# Reshaping an antibody against a LexA DNA-binding domain

A phenylalanine, set on a helix between an asparagine and an arginine, marked the site studied here. The target was a LexA repressor DNA-binding domain-containing protein from Clostridiaceae, and the binder was an antibody Fv. All structures and outcomes below were computational predictions, untested by experiment.

Target sequence: MLTANQEKVLNSIKFYYRMFGDSPSIRDIGELCNIRSTNTVHKHLQILKQKGYISIENSKARAIRLLA

Starting antibody: VH: QVQLQESGPGLVKPSETLSLTCTVSGGSVSSEGYDSGWIRQPPGKGLEWIGSIDDSGSTYYNPSLKSRVTISVDTSKNQFSLKMNSMTAADTAVYYCARINSVYSLITGRIDIAVFDYWGQGTLVTVSS VL: QSALTQPPSVSGAPGQRVAISCTGSSANIGDGNNVHWYQQLPRTAPKLLIYGNSLRYSGVPDRFSGSQSGTSASLVITGLQPEDEADYFCQSYDNSLDALVFGTGTKVTVL

This is the structural model for those sequences.
């Protein structure tokens, strides 16, 4: 269902929520996943959103929400 | 806020079994995504992961200790425990319990991220020879 | 032989920069596994300092920074303070051992 990189991004979001009770930023995800390109992180987030794993609130820096 | 506290005997005779308990407060011992773990530190030395138990009850042990270690959880008491057989003087150490924020890959079966985010204060266990 | 090796000690005067290396292998850091760092003040339990290679845990001053490259990681302390005198441990996961592994530890002394 998910590629390895897509799963890593999802797992980093889950990890961050457990640690802080809040969304990671694009930068936080990049550091956790060893992805240097913010554009690449954004592409993975759009795929996760499309597949129903997350929602993203536009115009907010910490806008990612986990969906059941 | 989650707090962890070790309890158990501070003195163990050679060849006997160590039994330690970690009591969790301010949270659940079996919270989703959190493992419960044991780490030890011989006086003046480094840290060694002993083993962990995940929120489903699966156990993971350091291969160097696996043959003599058992970790278990008692959710009704909000506790997890360490049993270590055949103690020797080399096992004298401060023993810590800790909470581990763990995320596993379903694709590889491996840990993607694991960090020890809360630690107990530690308890010294001396094995007298 | 440890999966993650650190220098036994480093020292610096107040205000100086010290760096602590964590040397791993292709089975751990080199396989893309995160490096985390813990500070252990004298006679206390370790506390999380850096997670995910370079992210500071809550309340950690920005004079602490982490990085990872290849099979190694580094913790840097700038503006060294007397309260930074402690033991520092890196930690990762080793895929060949299937084990959580800590570095050998580094004592930081503030002169």
């Amino acid at each position: 269902m998910l590629t390895a990189n897509q799963e890593k991004v999802l797992n980093s979001i889950k990890f961050y929520y457990r640690m802080f009770g809040d969304s990671p930023s694009i930068r936080d995800i990049g550091e956790l996943c060893n992805i240097r390109s913010t554009n690449t992180v954004h592409k993975h987030l759009q795929i996760l959103k499309q597949k129903g794993y997350i929602s993203i609130e536009n115009s907010k820096a910490r806008a990612i929400r986990l969906l059941a | 806020q989650v707090q962890l506290q070790e309890s158990g005997p501070g003195l163990v005779k050679p060849s006997e079994t160590l039994s330690l308990t970690c009591t969790v407060s301010g949270g659940s011992v079996s919270s989703e995504g959190y493992d419960s773990g044991w780490i030890r530190q011989p006086p003046g030395k480094g840290l060694e992961w002993i083993g962990s138990i995940d929120d489903s009850g699966s156990t993971y042990y350091n291969p160097s200790l696996k043959s003599r270690v058992t970790i278990s959880v008692d959710t009704s008491k909000n506790q997890f425990s360490l049993k270590m057989n055949s103690m020797t003087a080399a096992d004298t150490a401060v023993y810590y319990c800790a909470r581990i924020n763990s995320v596993y890959s379903l694709i590889t079966g491996r840990i993607d991220i694991a960090v020890f985010d809360y630690w107990g204060q530690g308890t010294l266990v001396t094995v007298s020879s | 032989q440890s999966a993650l090796t650190q220098p036994p000690s480093v020292s610096g005067a107040p205000g100086q920069r010290v760096a602590i290396s964590c040397t791993g292998s292709s089975a751990n850091i080199g396989d893309g596994n995160n490096v985390h760092w813990y500070q252990q003040l004298p006679r206390t339990a370790p506390k999380l300092l850096i997670y995910g290679n370079s992210l500071r845990y809550s309340g950690v001053p920005d004079r602490f920074s982490g990085s990872q490259s290849g099979t190694s990681a580094s913790l840097v302390i700038t503006g060294l303070q007397p309260e930074d005198e402690a033991d520092y441990f890196c930690q990762s996961y080793d895929n060949s051992l299937d084990a959580l592994v800590f570095g050998t530890g580094t004592k930081v002394t503030v002169l």

Residues are numbered sequentially along each chain, rather than by an antibody convention. Each round was compared with the running best, initially the starting antibody.

## 1. Heavy Y34S

Heavy Tyr34, in CDR-H1, lay against target Arg18 and hydrogen-bonded to its backbone. The Y34S change was predicted to compromise affinity. Serine made no lasting target contact, probably because it kept a hydroxyl but lacked the ring that carried it within reach.

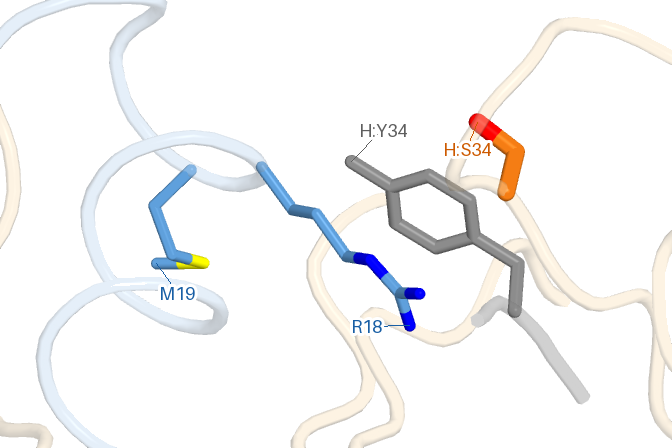
Heavy Y34S beside target Arg18 and Met19, with the old side chain gray, the new one orange and target residues blue. The close-ups each come from a single predicted structure, whose polar contacts are dashed; the discussion ignores those that don't recur across predictions.

## 2. Light Y57R

Light Tyr57, in CDR-L2, rested against target Met19. In the Y57R variant, the modelled interaction was weakened. Arginine only grazed Met19, suggesting that this nonpolar side chain was better served by an aromatic face than by a flexible, charged partner.

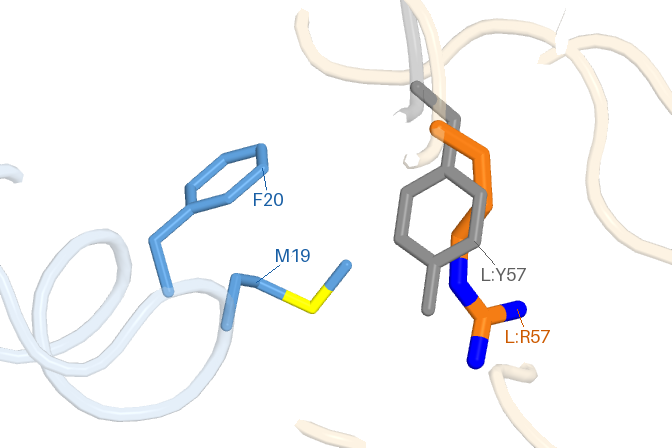
Light Y57R with target Met19 and Phe20.

## 3. Light N53Y

Light Asn53, in CDR-L2, hydrogen-bonded to Asn34 in a target loop. With N53Y, recognition was expected to continue essentially unaltered. The tyrosine leaned against target Asn34, perhaps offsetting the lost bond, while light Tyr51 lost contact with target Met19. The change was not kept.

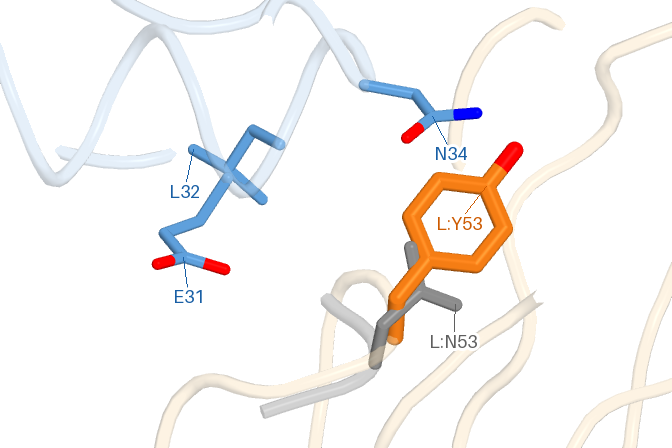
Light N53Y near target Glu31, Leu32 and Asn34.

## 4. Heavy N101W

Heavy Asn101, in CDR-H3, nestled against target Phe15 and Arg18, hydrogen-bonding to Arg18 and the Phe15 backbone. N101W was likely a setback. Tryptophan touched both residues and Met19 but made neither bond. Despite a new salt bridge from heavy Asp112 to target Lys8, heavy Tyr34 lost Arg18 and heavy Tyr104 lost its backbone bond to target Asn11. Bulk apparently disturbed a close polar fit.

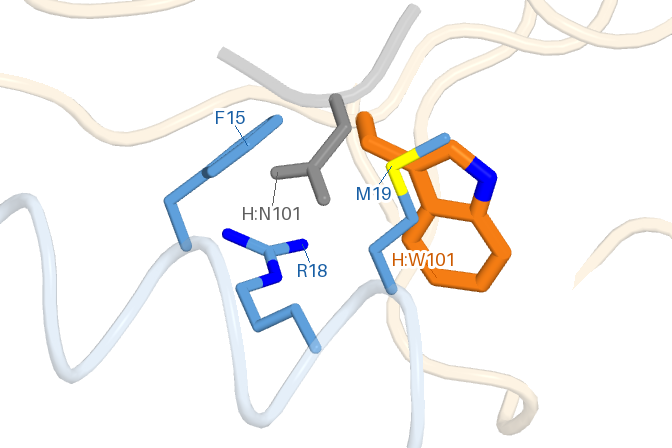
Heavy N101W with target Phe15, Arg18 and Met19.

## 5. Heavy N101K

Lysine next replaced the same asparagine, which bridged target Phe15 and Arg18. The N101K change severely compromised predicted affinity. No reliable bound arrangement emerged. Like tryptophan, lysine probably could not reproduce the small amide's bonds, and it would also bring positive charge near Arg18.

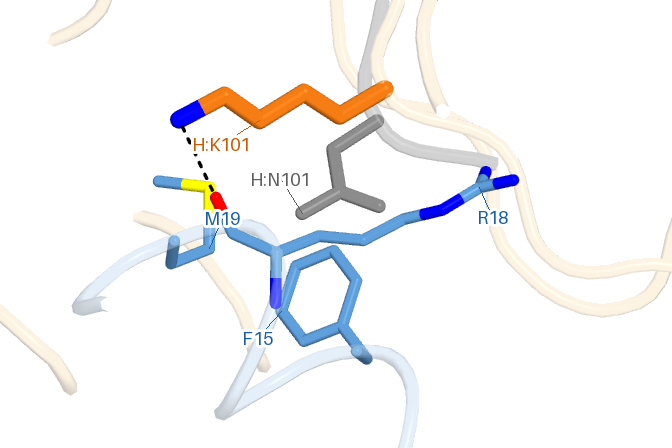
Heavy N101K with target Phe15, Arg18 and Met19.

## 6. Light D98N

Light Asp98, in CDR-L3, had no persistent target contact. In the D98N variant, the computed interaction was strengthened. Asparagine also stayed clear of the target; elsewhere, heavy Ile113 reached target Leu32 and light Tyr51 lost Met19. These contacts did not readily explain the gain. D98N joined the running best.

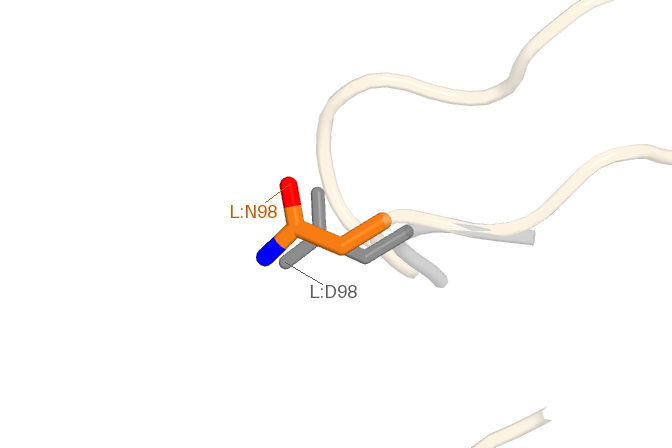
Light D98N, with no target residue close enough to draw.

## 7. Heavy Y34E

Glutamate replaced heavy Tyr34, whose ring and hydroxyl engaged target Arg18. With Y34E, recognition was expected to deteriorate. Glutamate merely brushed the arginine and formed no salt bridge. As with serine, the likely cost was losing the ring and its bond to the target backbone.

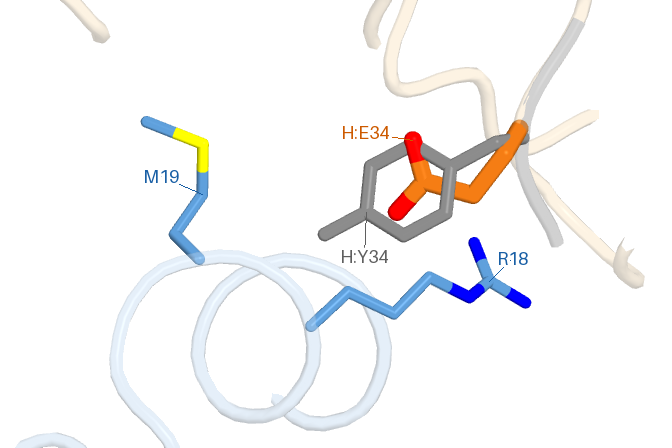
Heavy Y34E beside target Arg18 and Met19.

## 8. Light N34L

Light Asn34, in CDR-L1, hydrogen-bonded to the backbone of target Leu32. N34L was likely an improvement. The new leucine settled against Leu32, while heavy Ile113 withdrew from it and light Gly32 lost a backbone bond to target Lys8. Covering a nonpolar side chain plausibly outweighed the lost bonds. N34L was carried forward.

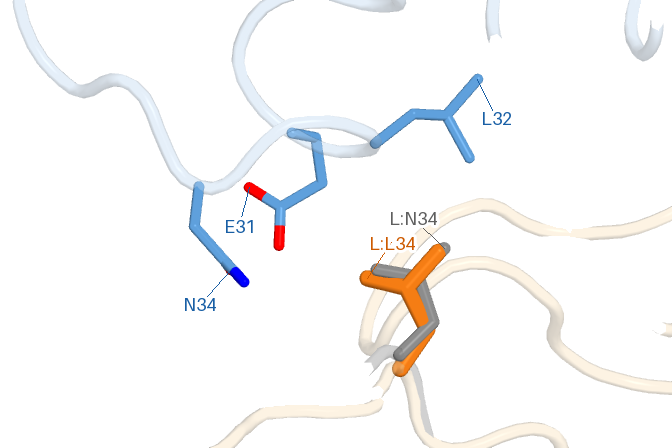
Light N34L near target Glu31, Leu32 and Asn34.

## 9. Heavy S102I, V103A and D117L

In CDR-H3, Ser102 bonded through its backbone to target Arg18, Val103 touched target Asn11 and Phe15, and Asp117 skimmed target Met19. Together, S102I, V103A and D117L were predicted to boost affinity.

Heavy Ile102 kept the backbone bond, Ala103 retained only Asn11, and Leu117 lay against Met19. Heavy Asp112 gained contact with target Lys8 and light Tyr51 regained Met19, while heavy Ile113 lost target Ser12 and light Asn53 lost its bond to target Asn34. Better nonpolar cover for Met19 may have helped, but no change was tried alone. All three entered the running best.

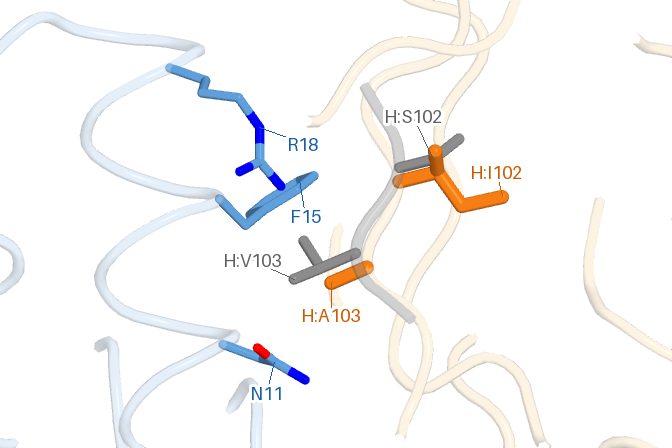
Heavy V103A and S102I with target Asn11, Phe15 and Arg18.

## 10. Light G32H

Light Gly32, in CDR-L1, bonded through its backbone to target Asn34. In the G32H variant, the modelled interaction was roughly preserved. Histidine made only glancing contact with target Lys8 and Asn34, suggesting that the lost bond mattered little. Glycine was retained.

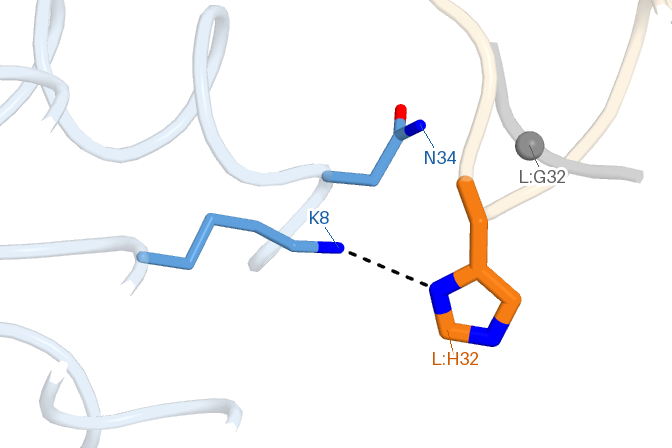
Light G32H near target Lys8 and Asn34.

## 11. Heavy G33D, I102W and I113Y

Heavy Gly33 and Ile102 made backbone bonds to target Arg18, while heavy Ile113 rested on target Phe15. With G33D, I102W and I113Y, recognition was expected to deteriorate sharply.

Heavy Asp33 kept its bond and pressed against Arg18, and Tyr113 spread across target Asn11, Ser12, Phe15 and Leu32, bonding to the Leu32 backbone. However, heavy Trp102 and Asn101 no longer bonded to Arg18, and light Gly32 lost target Asn34. Crowding may have spoiled the polar network, though no single change could be blamed.

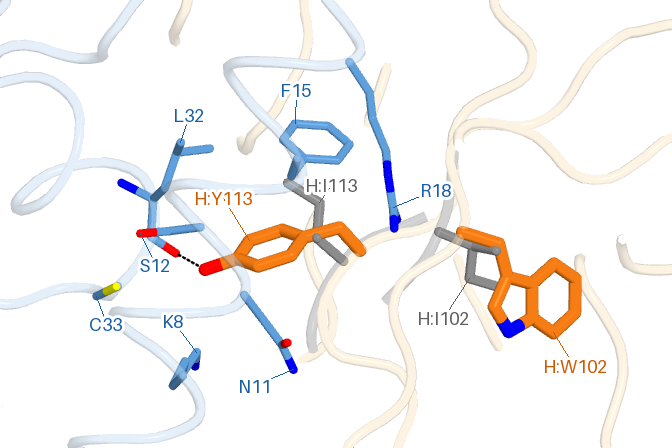
Heavy I113Y and I102W with target residues including Asn11, Phe15, Arg18 and Leu32.

## 12. Light G52L

Light Gly52, in CDR-L2, had only marginal contact with target Glu31 and Leu32. G52L was likely a major setback. The variant could not be placed on the target with confidence. Leucine may have lacked room, or the loop may have needed glycine's backbone flexibility.

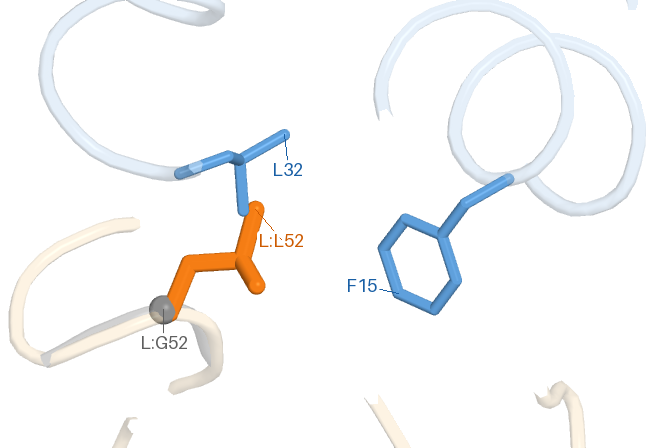
Light G52L, overlaid on the earlier design's pose, with target Phe15 and Leu32.

## 13. Light L55V

Light Leu55, in CDR-L2, lay across target Glu31 and Leu32. The L55V change was predicted to compromise affinity heavily. Valine reached only Glu31, and neighbouring light Ser54 lost its hydrogen bond to that glutamate. Though still hydrophobic, valine was apparently too short.

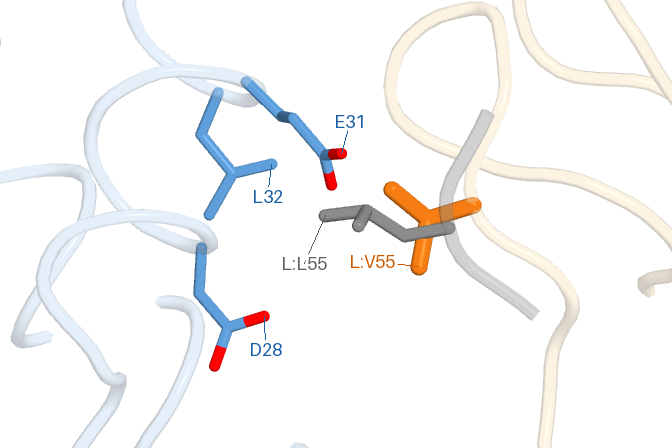
Light L55V with target Asp28, Glu31 and Leu32.

## 14. Heavy I102V, A103I and D112I

Heavy Ile102 made a backbone bond to target Arg18, and heavy Ala103 touched target Asn11. Heavy Asp112 bonded to Asn11 and contacted target Lys8, close to the like charge of target Glu7. In the I102V, A103I and D112I variant, the computed interaction was greatly weakened.

Heavy Val102 kept its bond and Ile103 extended to target Lys14 and Phe15, but Ile112 scarcely met Asn11. Heavy Gly33 and Asn101 lost their bonds to Arg18, and heavy Tyr34 no longer lay against it. These losses probably outweighed any relief of charge repulsion, although individual effects remained unresolved.

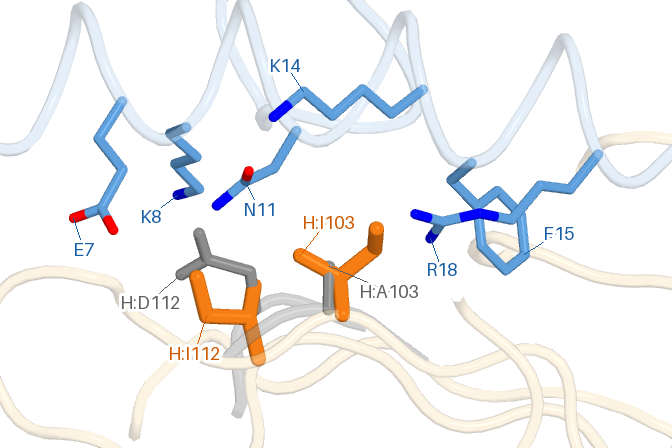
Heavy A103I and D112I with target residues including Glu7, Lys8, Asn11 and Phe15.

## 15. Heavy N101S, I107N and I113W

Heavy Asn101 bonded to target Phe15 and Arg18, heavy Ile107 covered target Thr3, Ala4 and Glu7, and heavy Ile113 met Phe15. With N101S, I107N and I113W, recognition was expected to deteriorate drastically. The predicted complex was too uncertain to interpret. Losing the amide at 101 fitted earlier results, but either other change could have contributed.

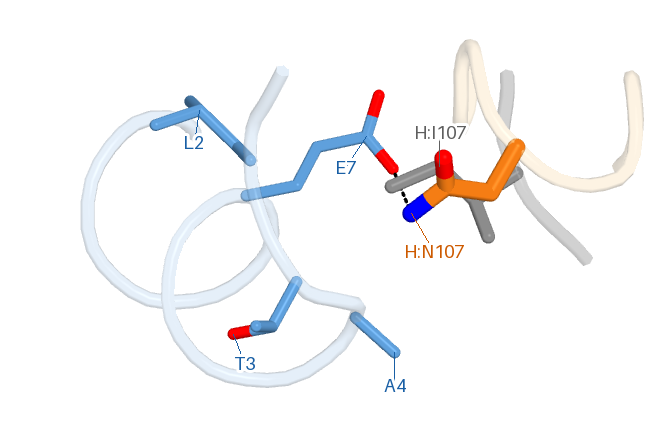
Heavy I107N with target Leu2, Thr3, Ala4 and Glu7.

## 16. Heavy G33D, I107H and V115E

Heavy Gly33 made a backbone bond to target Arg18, heavy Ile107 lay near the target's N terminus, and heavy Val115 touched target Phe15. Combining G33D, I107H and V115E was likely a severe setback. No dependable binding mode was found. A charge against Phe15 was one plausible cause, but it was never isolated.

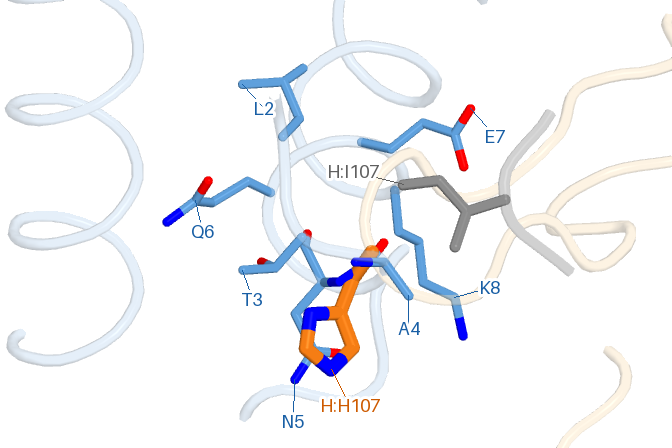
Heavy I107H, overlaid on the earlier design's pose, with target residues including Thr3, Ala4 and Glu7.

## 17. Light S58D

Light Ser58, in CDR-L2, sat at the fringe of target Phe20. The S58D change was predicted to spare affinity. Aspartate stayed just as peripheral, which probably explained the tolerance. It was not adopted.

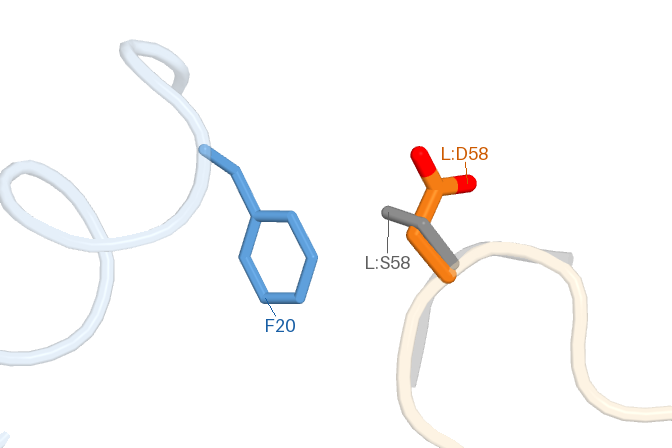
Light S58D near target Phe20.

## What this target wants

The overall best design came from round 9 and carried light D98N and N34L with heavy S102I, V103A and D117L. It was predicted to be far better than the start, with a confidently modelled interface.

Final antibody: VH: QVQLQESGPGLVKPSETLSLTCTVSGGSVSSEGYDSGWIRQPPGKGLEWIGSIDDSGSTYYNPSLKSRVTISVDTSKNQFSLKMNSMTAADTAVYYCARINIAYSLITGRIDIAVFLYWGQGTLVTVSS VL: QSALTQPPSVSGAPGQRVAISCTGSSANIGDGNLVHWYQQLPRTAPKLLIYGNSLRYSGVPDRFSGSQSGTSASLVITGLQPEDEADYFCQSYDNSLNALVFGTGTKVTVL

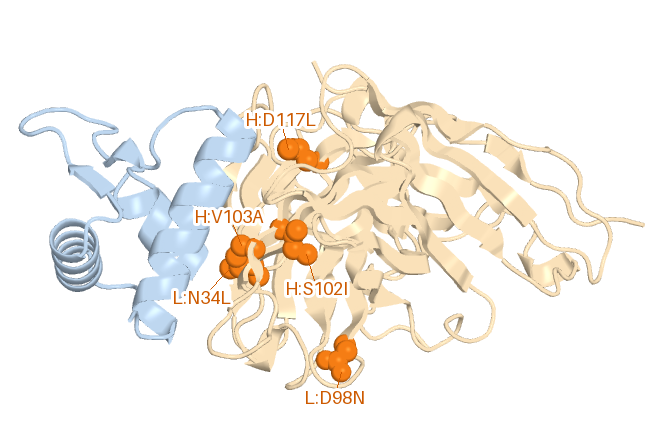
The final complex, with the target pale blue, the antibody pale orange and side chains that differ from the start as orange spheres.

Around target Arg18 and Phe15, the predictions favored an aromatic hydrogen-bonding residue at heavy Tyr34 and a compact amide at heavy Asn101, supported by backbone bonds from heavy positions 33 and 102. The best model also kept heavy Tyr104, Ser105, Leu106 and Asp112 bonded along target Glu7 and Asn11, with nonpolar Ile107 near the N terminus.

On target Phe15, Met19, Phe20 and Leu32, the predictions favored hydrophobic cover. Single changes supported leucine at light 34 and 55 and tyrosine at light 57. Light Tyr51 and heavy Ile113, Val115 and Leu117 completed that surface, though none was varied alone. Neutral asparagine was preferred at light 98 for unclear reasons, while light 32, 53 and 58 tolerated the replacements tried.

The predictions argued against enlarging light Gly52, shortening light Leu55, replacing the rings of heavy Tyr34 or light Tyr57 with polar side chains, or trading the hydrogen bonds around Arg18 for extra bulk.